# Nanobody substitutions against a DUF1934 family protein

The target is a DUF1934 family protein from Savagea, or possibly one domain of it. Its site spans several strands and their adjoining loops, mixing hydrophobic side chains with histidines, asparagines and acidic residues.

Target sequence: MEQAIQLKIRSLIQHPGHEPMIEYQKVAGTLFKKARSTYIRYDDRMSGEVIQTTLKVSERELVIFRKGAVTMKLPLTIGLRRAATYSNNGMNMQLESEAERLLVRREEDQYSIDVTYHLYANEDKLGTYELALTYTEATK

The binder is a 114-residue nanobody, starting from this sequence: QVQLQESGGGLVQAGGSLRLSCAASGSVTYITNMGWYRQAPGKQREFVAISFYTVKQYAGSVKGRFTISRDNAKNTVYLQMNSLEPEDTAVYYCNVEINFFNYWGQGTQVTVSA

All structures and outcomes here are computed, and none is confirmed by experiment. Numbering is sequential along each chain and follows no antibody scheme.

## The CDR loops at the rim

Trial 1 makes T29I and V55S, which are expected to weaken the complex. In CDR1, Ile29 rests against target Met21 as threonine does. In CDR2, Val55 packs against target Met93, whereas serine only grazes it and its neighbours. Position 55 may prefer a hydrophobic side chain, though neither substitution is tested alone.

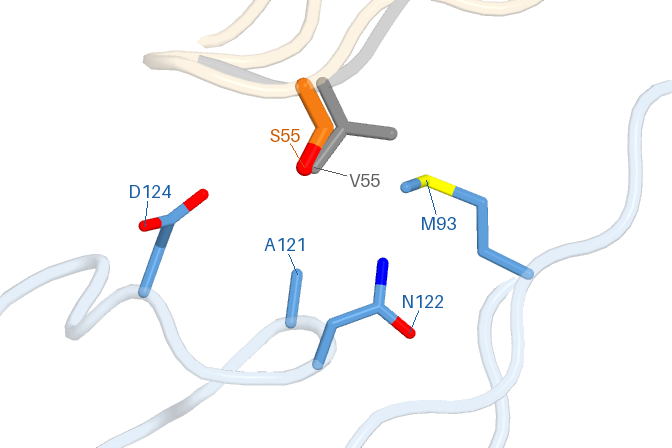
V55S near target Met93, Ala121, Asn122 and Asp124, with the old side chain gray, the new one orange and target residues blue. Each close-up shows one of several predicted models, with close polar atoms joined by dashes; a bond that most other predictions lack is treated as absent in the text.

When V55I and N102Q are modelled in trial 2, the complex is essentially unaffected. Ile55 trades target Met93 for Ala121 and Asn122. In CDR3, Gln102 keeps the hydrogen bond to target Asn88 and reaches Ala69 and Val70, but loses the backbone bond to Glu49. These exchanges may cancel out, and the starting design stays.

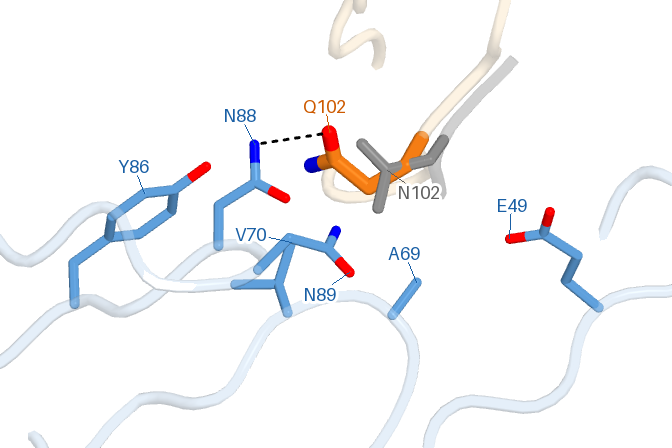
N102Q among target Glu49, Ala69, Val70 and Asn88.

## CDR3 and the neighbouring loops

With E97D and F101M in trial 3, predicted binding suffers. The shorter Asp97 still hydrogen-bonds to target Tyr86 but no longer packs against it or Val70. Phe101 lies across target Asp44, Arg45, Met46, Glu49 and Ile51, while methionine meets Met46, Ser47 and Ile51. Either substitution could be responsible.

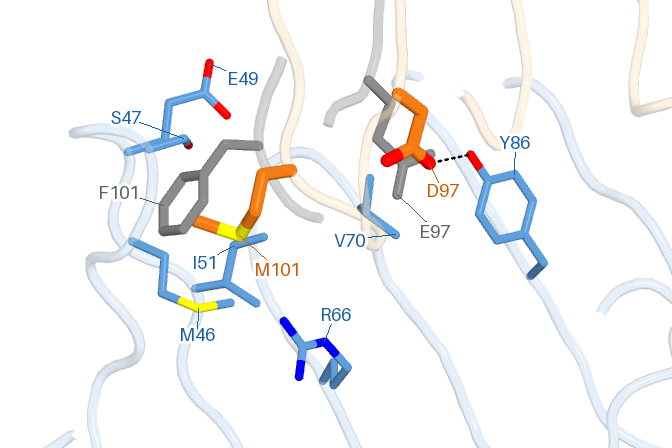
F101M and E97D with target Met46, Ser47, Ile51, Val70 and Tyr86.

Introducing Y53F and F100T in trial 4 is predicted to lower binding. Phe53 keeps the contact with target Leu126 without the hydroxyl. Phe100 sits against target Arg66 and Met72, whereas the small threonine merely brushes Ile51 and Val70. Losing that ring's packing is the likelier cause.

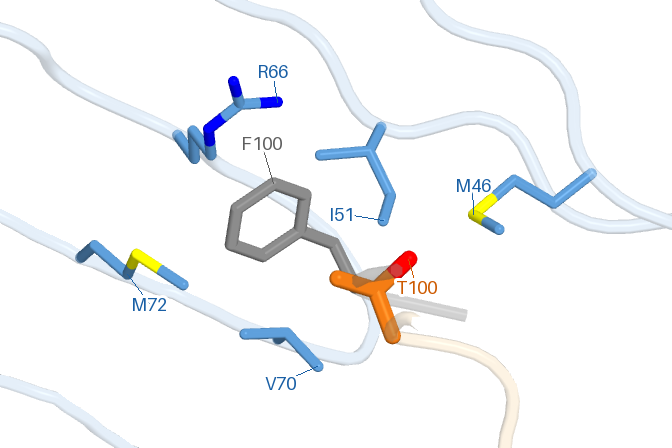
F100T near target Ile51, Arg66, Val70 and Met72.

Next to the best design so far, the Y30I and E97D variant of trial 5 is predicted to bind worse. Ile30 touches target His15 and His18, as tyrosine does, and Asp97 again keeps only its bond to target Tyr86. Isoleucine may fit the histidines less well than a flat ring, or the lost packing at 97 may matter.

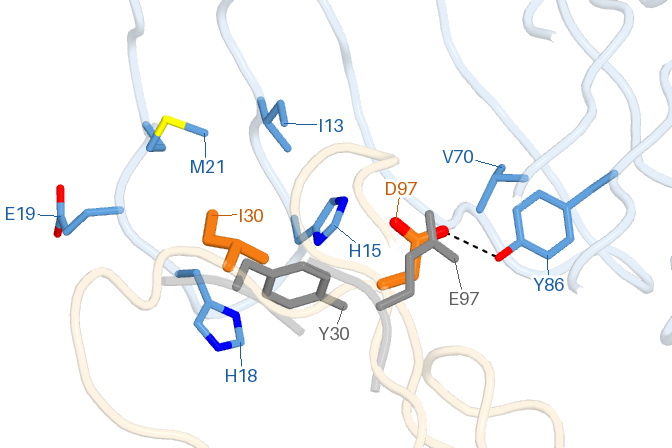
Y30I and E97D with target His15, His18, Val70 and Tyr86.

Trial 6 pairs Y53M with E97D and is expected to leave the complex about unchanged. Asp97 behaves as before, while the flexible Met53 keeps target Leu126 and adds Asp124. Either aspartate costs little or methionine makes up for it. Neither is carried forward.

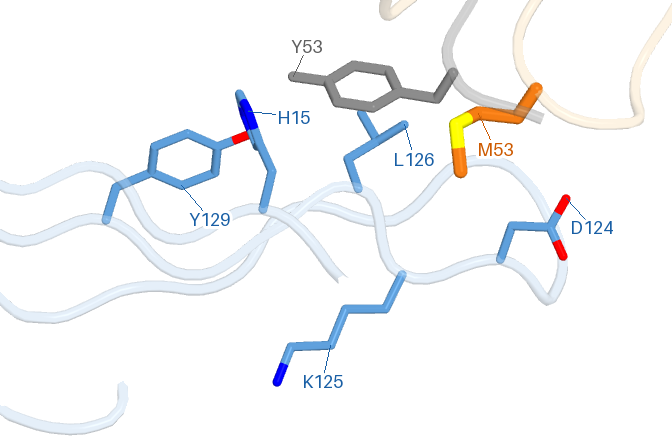
Y53M beside target Asp124, Lys125 and Leu126.

When I50R and F101Y are modelled in trial 7, the complex is destabilized. Arg50 still contacts target Met91 but puts a charge beside that hydrophobic side chain, a plausible penalty. Tyr101 hydrogen-bonds to target Asp44 and loses Arg45. Elsewhere, binder Tyr37 loses its bond to the backbone of target Asn88.

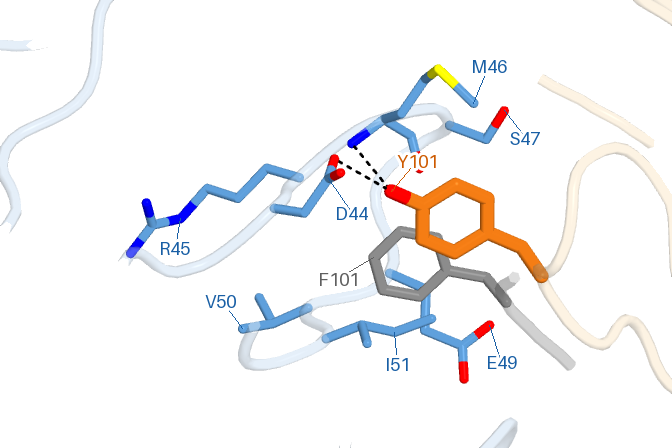
F101Y with target Asp44, Arg45, Met46, Glu49 and Ile51.

With E97F and N102V in trial 8, predicted binding suffers badly. The original polar side chains hydrogen-bond to target Tyr86 and Asn88, which neither hydrophobic replacement can do. That may explain the drop, but the modelled placement is too uncertain to reveal new contacts.

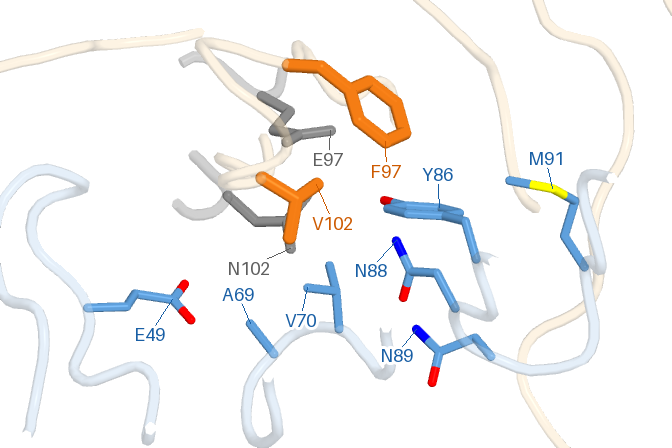
N102V and E97F with target Glu49, Val70, Tyr86 and Asn88.

## CDR1 and the polar contacts of CDR3

Introducing Y30S and N102Q in trial 9 is predicted to lower binding sharply. Ser30 only skims target His15 and His18, where tyrosine packs against both. Gln102 makes the same contacts as in the neutral trial 2, so suspicion falls on the missing ring in this setting. The starting design remains the best so far.

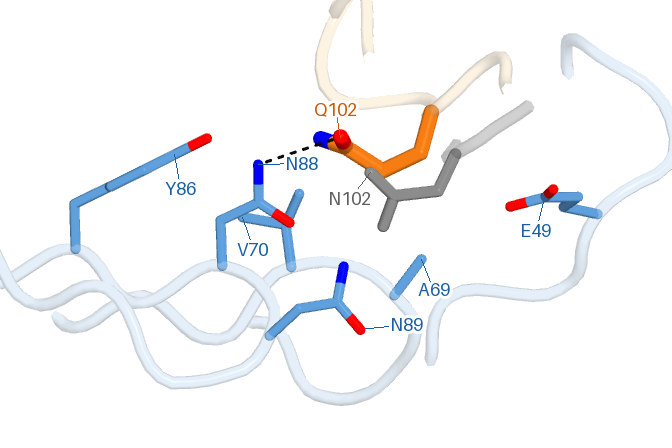
N102Q near target Glu49, Ala69, Val70 and Asn88.

Against that design, the T32S and E97Q variant of trial 10 is predicted to bind better. Thr32 has no steady contact, whereas Ser32 meets target His15, and binder Tyr30 moves from the histidines to target Met21. Gln97 packs less than glutamate but keeps the bond to target Tyr86. The gain may come from the resettled CDR1 or from removing a charge at the interface. Both substitutions are carried forward.

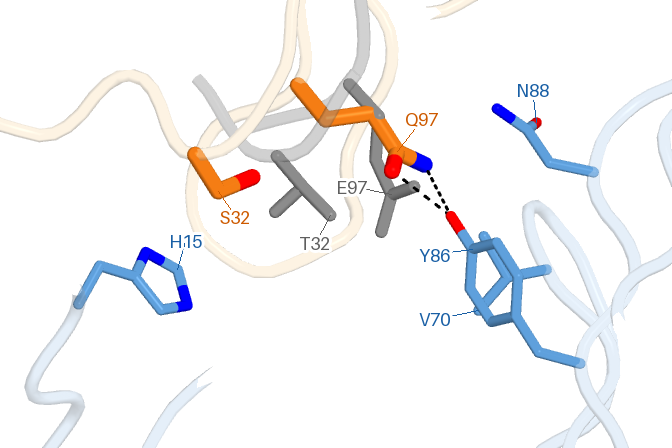
E97Q and T32S with target His15, Val70, Tyr86 and Asn88.

Trial 11 adds Y30S and I31L, which are expected to leave the complex about as stable. The binder shifts, and Ser30 hydrogen-bonds to target His18 in place of tyrosine's contact with Met21. Leu31 settles against target His15 and Pro16, where isoleucine has no steady partner. These contacts may offset the lost ring, but the pair is not kept.

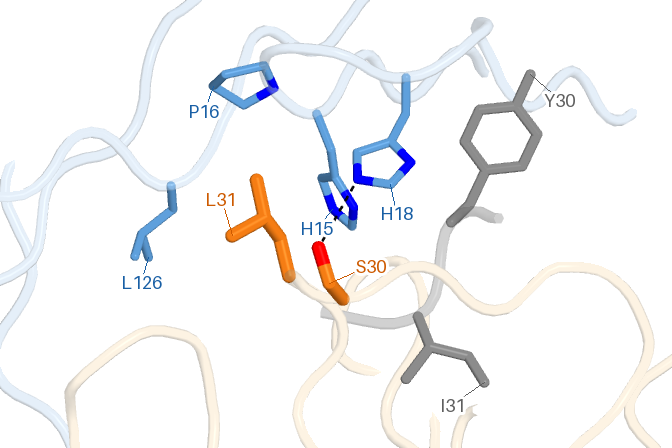
I31L and Y30S near target His15, Pro16 and His18, with the old binder laid onto the new pose.

## The CDR2 and CDR3 faces

When Q57V and F101V are modelled in trial 12, the complex is destabilized. Val57 touches target Met93 but cannot replace glutamine's hydrogen bond to the Asn92 backbone. Val101 exchanges a broad patch for target Ser47 alone, and binder Asn102 loses its backbone bond to target Glu49. The lost hydrogen bonds may contribute to the decline.

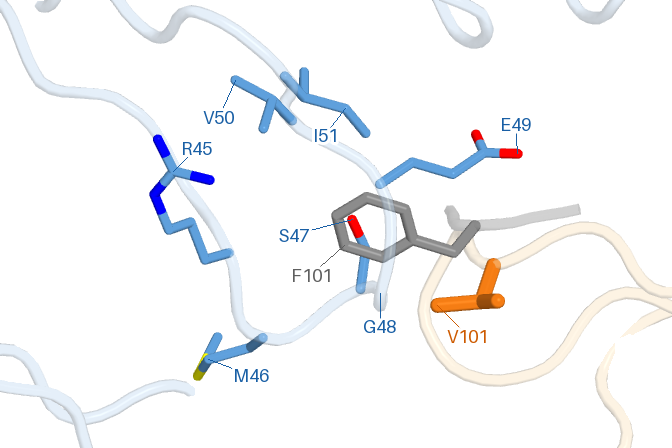
F101V beside target Arg45, Met46, Ser47, Glu49 and Ile51.

With V55L and I98P in trial 13, predicted binding improves. Leu55 gives up valine's packing against target Asp124 and Leu126 and makes only glancing contacts. Pro98 meets target Met21, whereas isoleucine has no steady contact, and framework Phe47 gains a backbone hydrogen bond with target Asn89. Proline may hold CDR3 in a useful shape, although its effect is not isolated. Both substitutions are kept.

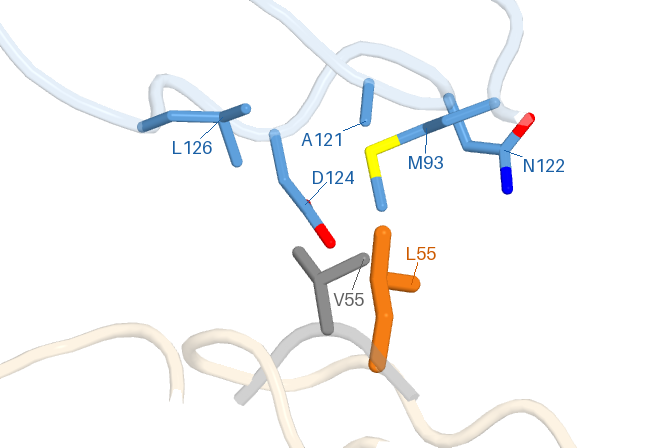
V55L near target Ala121, Asn122, Asp124 and Leu126.

Introducing F101Y and N102F in trial 14 is predicted to lower binding. The binder shifts, and Tyr101 lies against target Arg45 and Met46 instead of Asp44, Ser47, Ile51 and Arg66. Phe102 touches target Val70 but forfeits asparagine's hydrogen bonds to Glu49 and Asn88, a likely cost. Binder Thr54 also loses its bond to target Asp124.

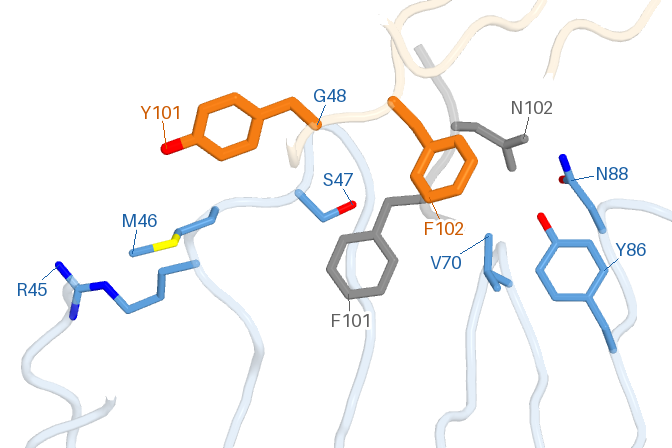
F101Y and N102F with target Arg45, Met46, Val70 and Asn88, with the old binder laid onto the new pose.

Next to the best design so far, the F52V and F101D variant of trial 15 is predicted to bind better. The smaller Val52 keeps target Leu126 and adds Met93, while binder Thr54 gains packing and a backbone bond with target Asp124, suggesting a closer fit for CDR2. Asp101 retains only target Ser47, so its contacts do not explain the gain. Both substitutions are kept.

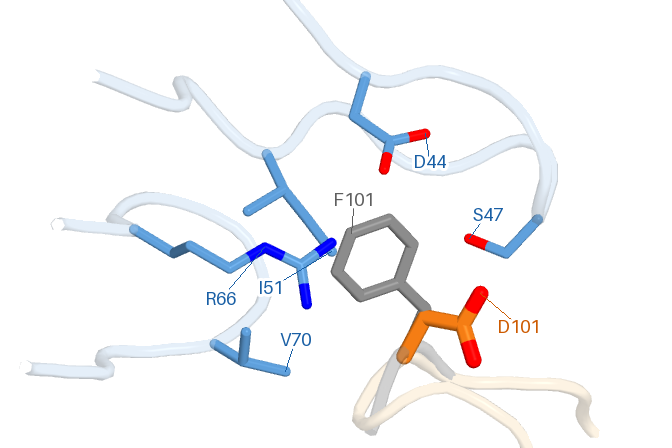
F101D with target Asp44, Ser47, Ile51 and Arg66.

## The whole interface

The best design overall carries T32S, F52V, V55L, E97Q, I98P and F101D. It is predicted to bind far better than the start, with a confidently modelled interface.

Final sequence: QVQLQESGGGLVQAGGSLRLSCAASGSVTYISNMGWYRQAPGKQREFVAISVYTLKQYAGSVKGRFTISRDNAKNTVYLQMNSLEPEDTAVYYCNVQPNFDNYWGQGTQVTVSA

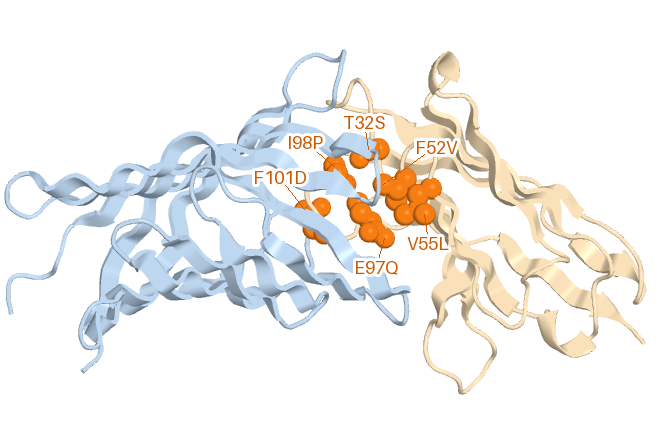
The final complex, with the target pale blue, the binder pale orange and side chains that differ from the start as orange spheres.

The predictions favor a hydrophobic core bordered by hydrogen bonds. Binder Phe100 sits among target Met72, Tyr86, Leu95, Leu119, Leu126 and Tyr129, while binder Phe47, Ile50 and Val52 cover target Met91, Met93 and Leu126. Neutral amides suit binder positions 97, 102 and 57, which between them bond to target Tyr86, Asn88, Glu49 and the Asn92 backbone. Binder Thr54 holds target Asp124, and binder Tyr30 and Ser32 meet target His15.

They also favor proline at binder position 98 with leucine at 55, and aspartate at 101 with valine at 52, though each is supported only as a pair. With the same caution, they argue against a small residue at 100, arginine at 50, serine at 55, hydrophobic replacements at 57, 97 or 102, and removing the ring at 30 without compensating contacts.